Interviewer: The target is a DUF5333 domain-containing protein from Alphaproteobacteria, with the sequence: MKPQLIKSLAIGLAAFAVMGASHTNPVLPPAAPTSTTTDSTLVKPGIKDNAEIFSRLLTVAIGSEIRDNCDTISARKFTVMFYVLGVMNYARKQGFSMDDMDAYRNTKSEQKRLSAATYAYLDKNGVNRDDPASYCPLGRTEIKNKSQIGKLLKSR

The starting minibinder is: MSKEERKERRERRREDEKQFLKILIDFLELILQEIDDFDEDDKEDAKKFLKQISDLFKEFLKNNPDDDDSEDDDRLYRLLKKVKRGIND

Predicted starting complex, target first:
């Protein structure tokens, strides 16, 4: 594998939850508000069925949205990397292979489910997605309260 | 579990751990590219990250004592030393 491809793979894994939170501004998050929950049959033992993994990815996704919109808050780069590595190691210890994780990362319905949960959290906590400045009070509260989200962030 | 199933499970675990080891190497290389720009918070976070990687590396070596995949093991070891030195400067 070329070194450039290896670096892209590592960056992609680190941005795994960020991509699910519409980092590239996918223009259309409209499908996310619908009940995009997966098929009616829970696939055992799929990554998508693990609430702990989803919760950790959601934490990263919310932190990423705050970083992208609030100019006075940045990400703690290595804390985020450490957190993502921890999610991958947790999944490995749950019996999921690296191939399983890669397949999950590329699953569009799971990306939409994560994006929907991200925006639901932001909306519930007073964020107006058309007003980037509205992200800052939430970010400051998360940092002050030392929540899992706040631990990934720092004030500039 | 049959003999064949145990062998197959062991081989899958080894392959999975080798893939994860390559990802750890990639993370350390990214850190080295940015290490000159680290502030004190970055250095503190990197120390925690290095401890976690070191612990995982020890686990992989323990799980595969006969597997002489020395190129990646040596590379990871050298990268850990370089990052640790850069953080302490």
């Amino acid at each position: 594998m070329k070194p450039q491809l290896i670096k892209s793979l590592a960056i992609g894994l680190a941005a795994f939850a960020v991509m699910g939170a519409s980092h590239t501004n996918p223009v259309l998050p409209p499908a996310a508000p619908t009940s995009t929950t997966t098929d009616s049959t829970l696939v055992k033992p799929g990554i998508k069925d693990n609430a702990e993994i989803f919760s950790r990815l959601l934490t990263v996704a919310i932190g990423s949205e705050i970083r992208d919109n609030c100019d006075t808050i940045s990400a703690r780069k290595f804390t985020v990397m450490f957190y993502v590595l921890g999610v991958m190691n947790y999944a490995r210890k749950q019996g999921f292979s690296m191939d399983d994780m890669d397949a999950y990362r590329n699953t569009k319905s799971e990306q939409k489910r994560l994006s929907a949960a991200t925006y639901a959290y932001l909306d519930k906590n007073g964020v107006n997605r058309d007003d980037p400045a509205s992200y800052c009070p939430l970010g400051r509260t998360e940092i002050k309260n030392k929540s899992q989200i706040g631990k990934l962030l720092k004030s500039r | 579990m049959s003999k064949e199933e145990r062998k197959e499970r062991r081989e899958r675990r080894r392959e999975d751990e080798k893939q994860f080891l390559k990802i750890l190497i990639d993370f350390l290389e990214l850190i080295l590219q940015e290490i000159d720009d680290f502030d004190e918070d970055d250095k503190e976070d990197a120390k925690k990250f290095l401890k976690q990687i070191s612990d995982l590396f020890k686990e992989f070596l323990k799980n595969n004592p006969d597997d002489d995949d020395s190129e990646d093991d040596d590379r990871l070891y050298r990268l850990l030393k370089k990052v640790k030195r850069g953080i302490n400067d």

Designer: All structures and binding effects here come from computation, not measurement.

Interviewer: The first step is A to V at position 46, in the binder's second helix, where alanine only grazes the target's F78. What happens?

Designer: The substitution is predicted to stabilize the complex, so this design becomes the incumbent. The pose shifts and valine rests against F78, its extra methyl groups probably filling space beside the ring.

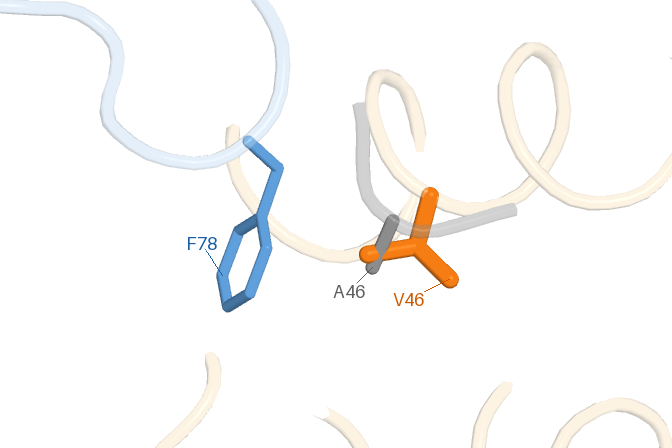
A to V at position 46 beside F78, with the old side chain gray, the new one orange and target residues blue. Dashes in these pictures mark polar contacts in a single prediction; the text follows the consensus of the predictions, so the two can differ.

Interviewer: Next come R to L at position 9, I to V at 23 and D to E at 45. The binder's R9 has no lasting contact, I23 meets target M88, and D45 forms a salt bridge with target R76 and a hydrogen bond with T79.

Designer: Predicted stability is about the same, and the incumbent stays. In a shifted pose, leucine remains unengaged, valine touches the target's M19 and M88, and glutamate only brushes F78 and T79. Gains and losses may cancel.

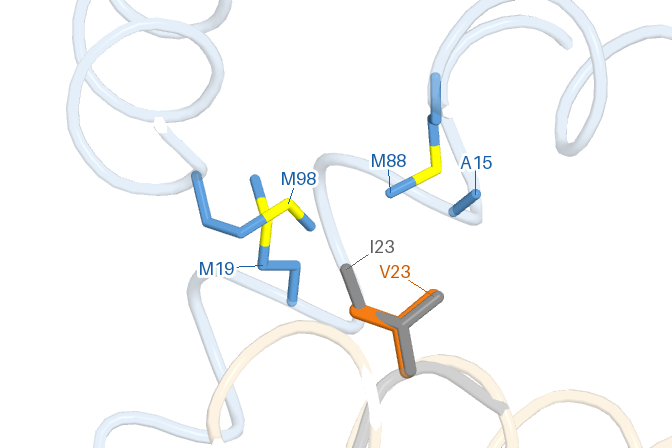
I to V at position 23 with target A15, M19, M88 and M98, the old binder overlaid on the new pose.

Interviewer: What about E to S at position 17 with D to E at 41? The binder's E17 pairs with target R92, while D41 skims target R76 and K154.

Designer: Together they are predicted to destabilize the complex and are dropped. The new glutamate gains a salt bridge to R76, but serine hardly reaches R92. That may be a poor trade, though neither substitution is isolated.

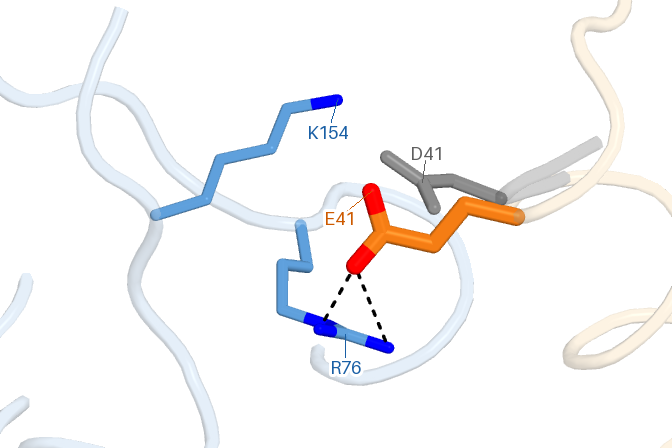
D to E at position 41, with target R76 and K154.

Interviewer: Now R to N at position 13 and D to A at 26, in the first helix. The arginine has no stable contact, and the aspartate grazes target K2.

Designer: The prediction is essentially unchanged, so neither is kept. Neither new side chain engages the target, and there was probably little to lose.

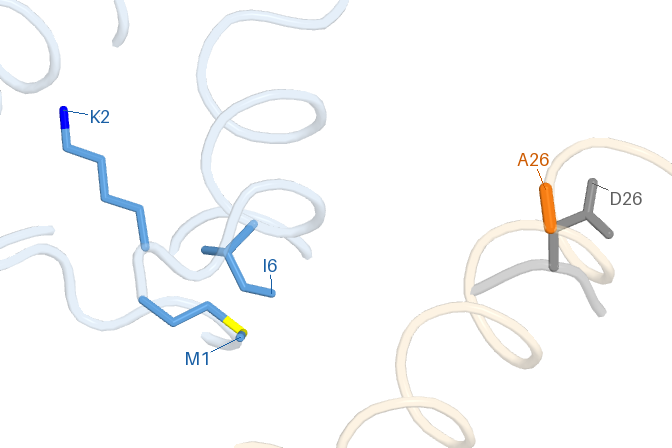
D to A at position 26, with target M1, K2 and I6.

Interviewer: And E to Q at position 59, where the second helix makes a salt bridge with target K93?

Designer: That is predicted to destabilize the complex, and glutamate stays. Glutamine scarcely meets K93, the pose shifts, and the binder's E17 loses its bridge to target R92. Since the two side chains are similar in size, the charge likely matters.

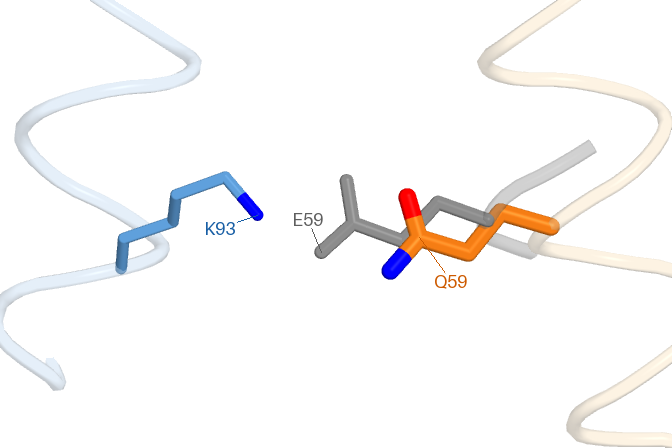
E to Q at position 59, with target K93.

Interviewer: The next step is D to E at position 42, where aspartate lies against target F78.

Designer: A less stable complex is predicted, so the incumbent holds. The pose moves and glutamate has no persistent contact. Keeping the negative charge is apparently not enough to preserve the fit.

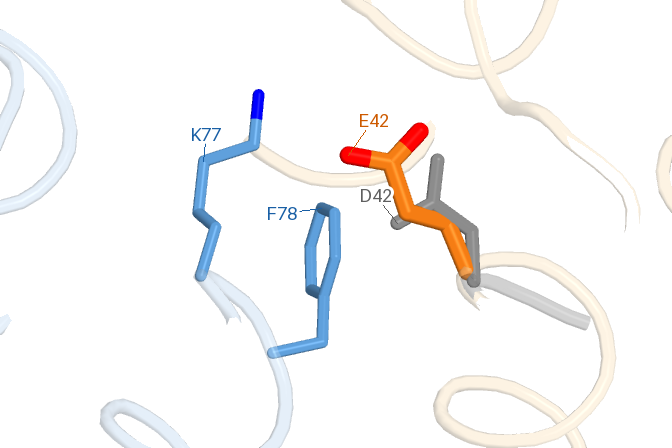
D to E at position 42, with target K77 and F78.

Interviewer: Suppose that same substitution comes with E to G at position 5 and D to E at 45. The binder's E5 is unengaged, D42 touches target F78, and D45 bonds with target R76 and T79.

Designer: This set is predicted to destabilize the complex and is discarded. Glycine makes no contact, E42 grazes F78, and E45 moves to target F82. As the pose shifts, the binder's F20, V46 and Q52 lose contact with target L85, F78 and F82 respectively. The substitution at 42, unfavorable alone, plausibly contributes.

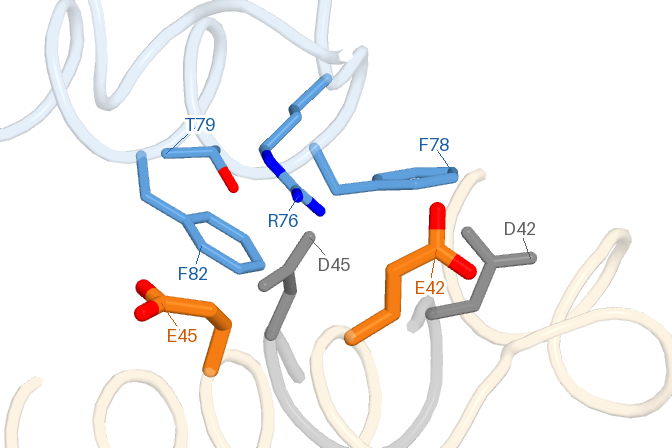
D to E at positions 45 and 42, with target R76, F78, T79 and F82.

Interviewer: Then R to N at position 13, I to V at 23 and L to I at 30. The arginine is unengaged, the isoleucine meets target M88, and the leucine brushes target I6.

Designer: The trio is predicted to stabilize the complex and carries forward. Asparagine stays free, valine keeps M88, and I30 nestles against the target's L9 and M81. The binder's D26 and Q52 gain hydrogen bonds to target S8 and the F82 backbone, respectively. Better hydrophobic packing at 30 is a plausible cause, but it is not isolated.

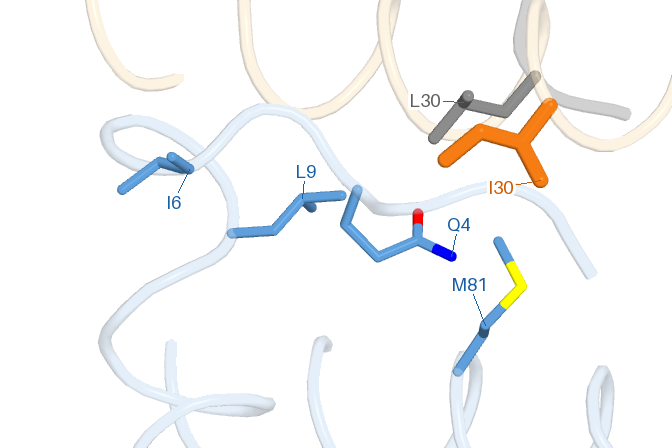
L to I at position 30, with target Q4, I6, L9 and M81.

Interviewer: How about E to S at position 17 with F to A at 49? The glutamate pairs with target R92, and the phenylalanine contacts target M81, F82 and L85.

Designer: These are predicted to stabilize the complex, giving a new incumbent. Serine hydrogen-bonds to R92, while the binder's D16 takes over the salt bridge and its E34 reaches target F78. Alanine retains only F82, and the binder's Q52 loses L85. The rearrangement around R92 may help, but the contacts don't fully explain the gain.

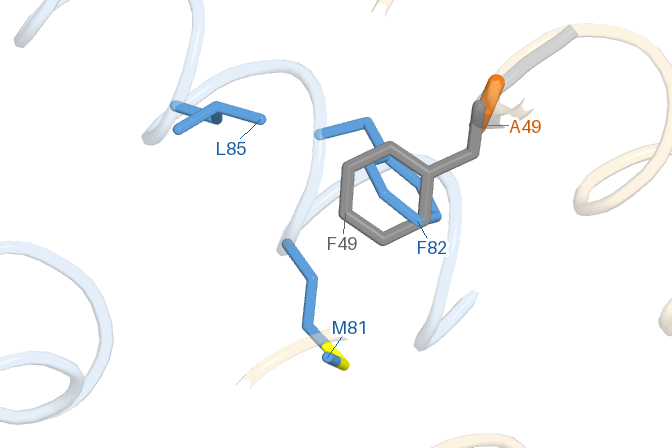
F to A at position 49, with target M81, F82 and L85.

Interviewer: Next, L to M at position 24 and D to Q at 42, which touch the target's L85 and F78 respectively.

Designer: Predicted stability holds level, and neither is adopted. Both contacts survive, while the binder's F20 gains target M88 and its E34 loses F78. Glutamine is as long as glutamate, so length alone seems not to explain the earlier setback at 42.

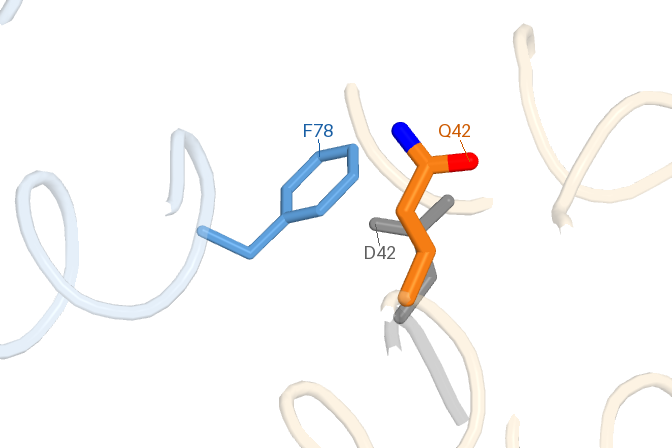
D to Q at position 42, with target F78.

Interviewer: What of F to W at position 20, V to A at 23 and F to K at 38? The binder's F20 sits against target L85, N89, R92 and M98, V23 against S8 and M88, and the loop's F38 against F78.

Designer: The combination is predicted to destabilize the complex and is set aside. Tryptophan keeps those neighbors and adds M88, but alanine merely skims M98 and lysine engages nothing. The binder's D16 loses R92 and M98, and its S17 loses R92. These losses seem to outweigh new contacts from binder E34 to target K77 and binder I35 to F78.

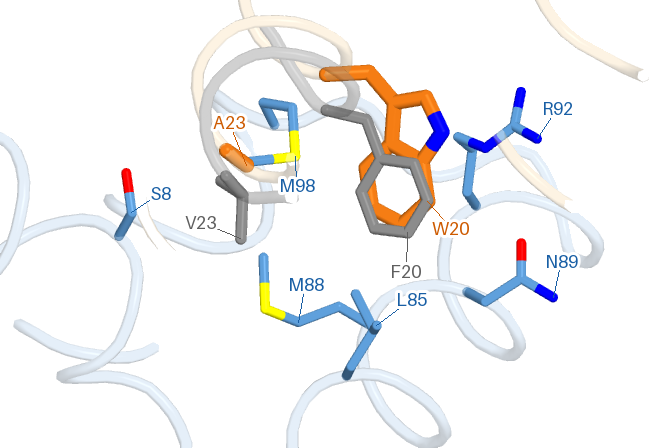
F to W at position 20 and V to A at 23, with target S8, L85, M88, N89, R92 and M98.

Interviewer: And F to Q at position 20 alone, replacing the ring among target L85, N89, R92 and M98?

Designer: It is predicted to destabilize the complex greatly, so phenylalanine remains. Glutamine touches only R92, forming a hydrogen bond. The binder's E34 also loses target F78, and its E59 loses K93. A polar bond apparently cannot replace the ring's hydrophobic packing.

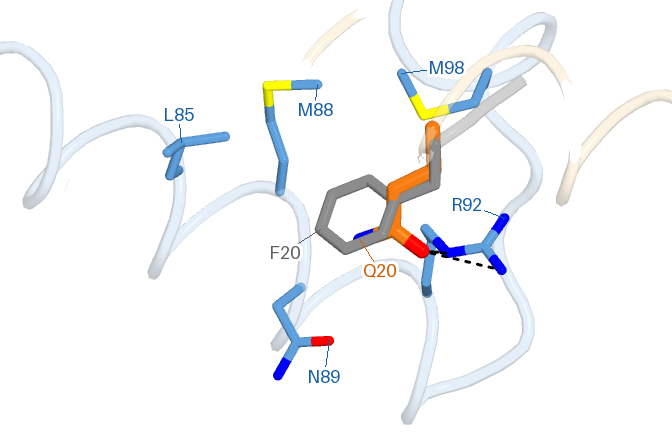
F to Q at position 20, with target L85, M88, N89, R92 and M98.

Interviewer: Next door is Q to M at position 19, where glutamine leans on target M98.

Designer: The predicted effect is neutral, leaving the incumbent in place. Methionine keeps the same contact, so extra hydrophobicity seems to add little.

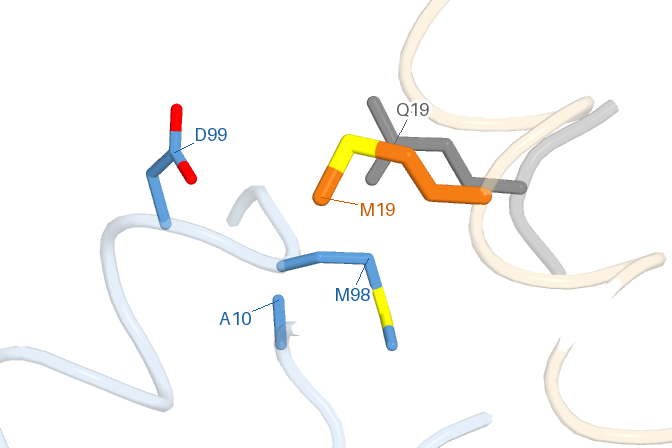
Q to M at position 19, with target A10, M98 and D99.

Interviewer: Now Q to K at position 19 with A to L at 49. The glutamine touches target M98, and the alanine target F82.

Designer: This pair is predicted to stabilize the complex and joins the incumbent. Lysine keeps M98 and adds a salt bridge to target D99, while leucine spans the target's F78, M81 and F82. The binder's E34, D45 and K48 gain packing with K77, F78 and F82 respectively, though its F20 loses N89. Charge pairing, hydrophobic filling or both could be responsible.

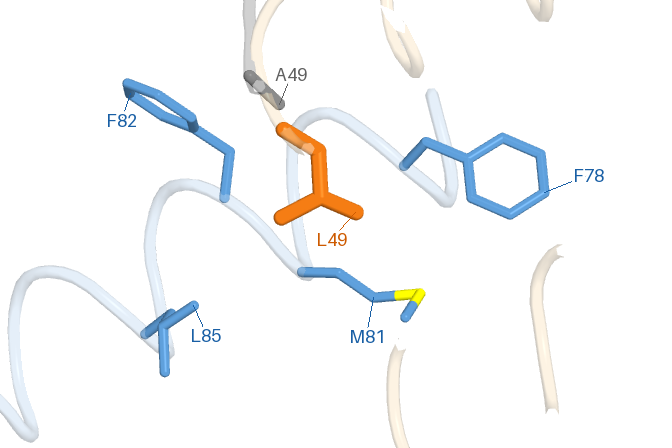
A to L at position 49, with target F78, M81, F82 and L85.

Interviewer: What about D to A at position 26 and F to L at both 27 and 38? The aspartate is now unengaged, F27 contacts target M81 and L85, and F38 contacts target F78.

Designer: No real change in stability is predicted, so they are left out. Alanine finds target L9, and the leucines preserve the rings' contacts. The bridge to target K154 passes from the binder's D39 to D42, and its D45 loses F78. Aromaticity appears optional at 27 and 38.

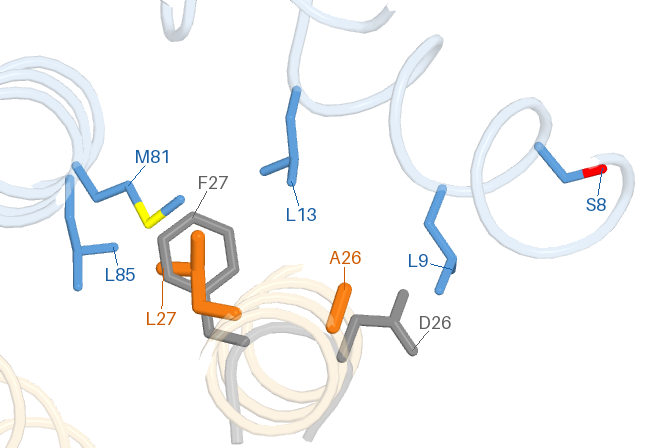
F to L at position 27 and D to A at 26, with target S8, L9, L13, M81 and L85.

Interviewer: And F to Y at position 27, against target M81 and L85?

Designer: The complex is predicted to be about as stable, and the incumbent stands. Tyrosine keeps both contacts and hydrogen-bonds to the M81 backbone. That bond may only repay the cost of taking the hydroxyl out of water.

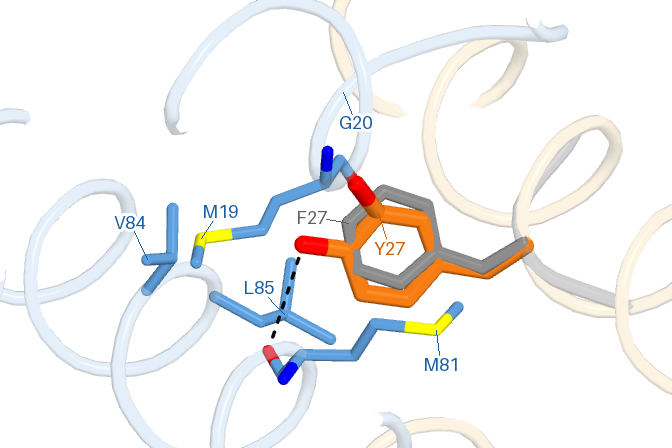
F to Y at position 27 with target M19, G20, M81, V84 and L85, the old binder overlaid on the new pose.

Interviewer: Then F to E at position 20 and V to T at 23. The ring contacts target L85, R92 and M98, and the valine target M88.

Designer: They are predicted to destabilize the complex sharply and are rejected. Threonine keeps M88, and glutamate touches M98 and bridges to R92 but loses L85. The binder's D16 and S17 lose their R92 bonds, and its K48 loses target F82, although its I31 gains M81. Given the glutamine result, removing the ring is the likelier cause.

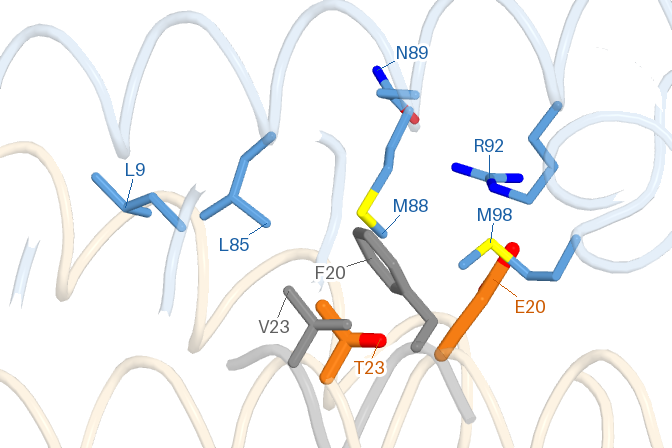
F to E at position 20 and V to T at 23, with target L9, L85, M88, N89, R92 and M98.

Interviewer: How about E to L at position 29 and D to L at 42? The glutamate has no lasting contact, and the aspartate lies against target F78.

Designer: The two are predicted to destabilize the complex severely and are not kept. No reliable pose emerges, so contacts cannot explain the result or assign it to either leucine.

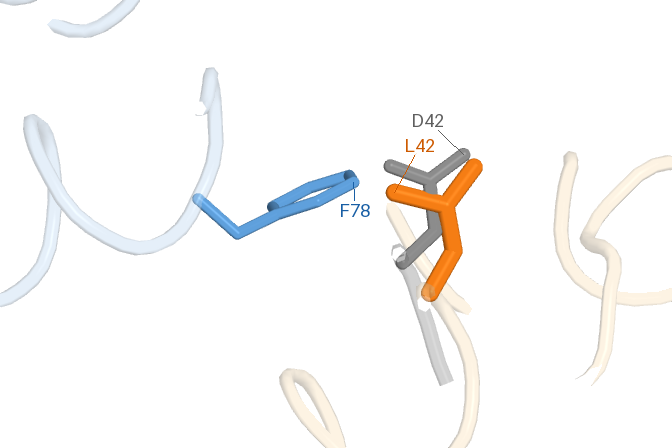
D to L at position 42, with target F78.

Interviewer: Which design comes out best overall?

Designer: It carries N13, S17, K19, V23, I30, V46 and L49, and is predicted to form a far more stable complex than the start, with a confidently modelled interface. Its sequence is: MSKEERKERRERNREDSKKFLKVLIDFLEIILQEIDDFDEDDKEDVKKLLKQISDLFKEFLKNNPDDDDSEDDDRLYRLLKKVKRGIND

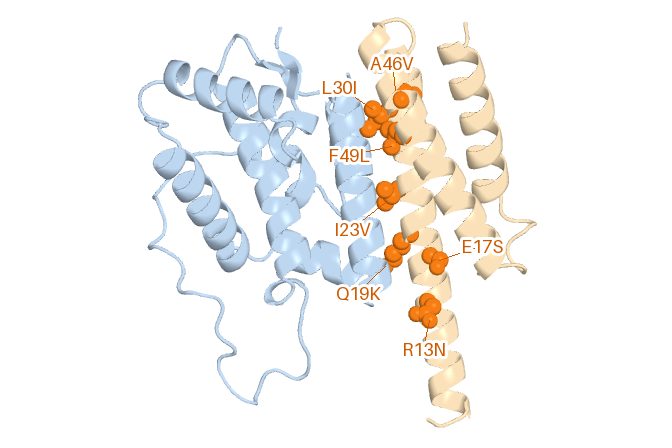
The whole final complex, with the target pale blue, the binder pale orange and side chains that differ from the start as orange spheres.

Interviewer: So what does this target want from a binder?

Designer: The predictions favor hydrophobic cover along the target's F78, M81, F82, L85 and M88, extending to M98. On the binder, that means phenylalanine at 20, valine rather than alanine at 46, and a sizeable nonpolar side chain at 24, 27 and 38, where the exact identity is flexible. The binder's V23, I30 and L49 suit this surface too, although each arrived with other substitutions.

Around that core, the predictions favor complementary polar partners: binder D16 and S17 for target R92, K19 for D99, D45 for R76 and T79, and especially E59 for K93. They argue against glutamine or glutamate at 20, removing the charge at 59, glutamate at 42, and the pairing of leucines at 29 and 42. An added hydrogen bond or salt bridge is not reliably a predicted gain, least of all when it costs hydrophobic packing.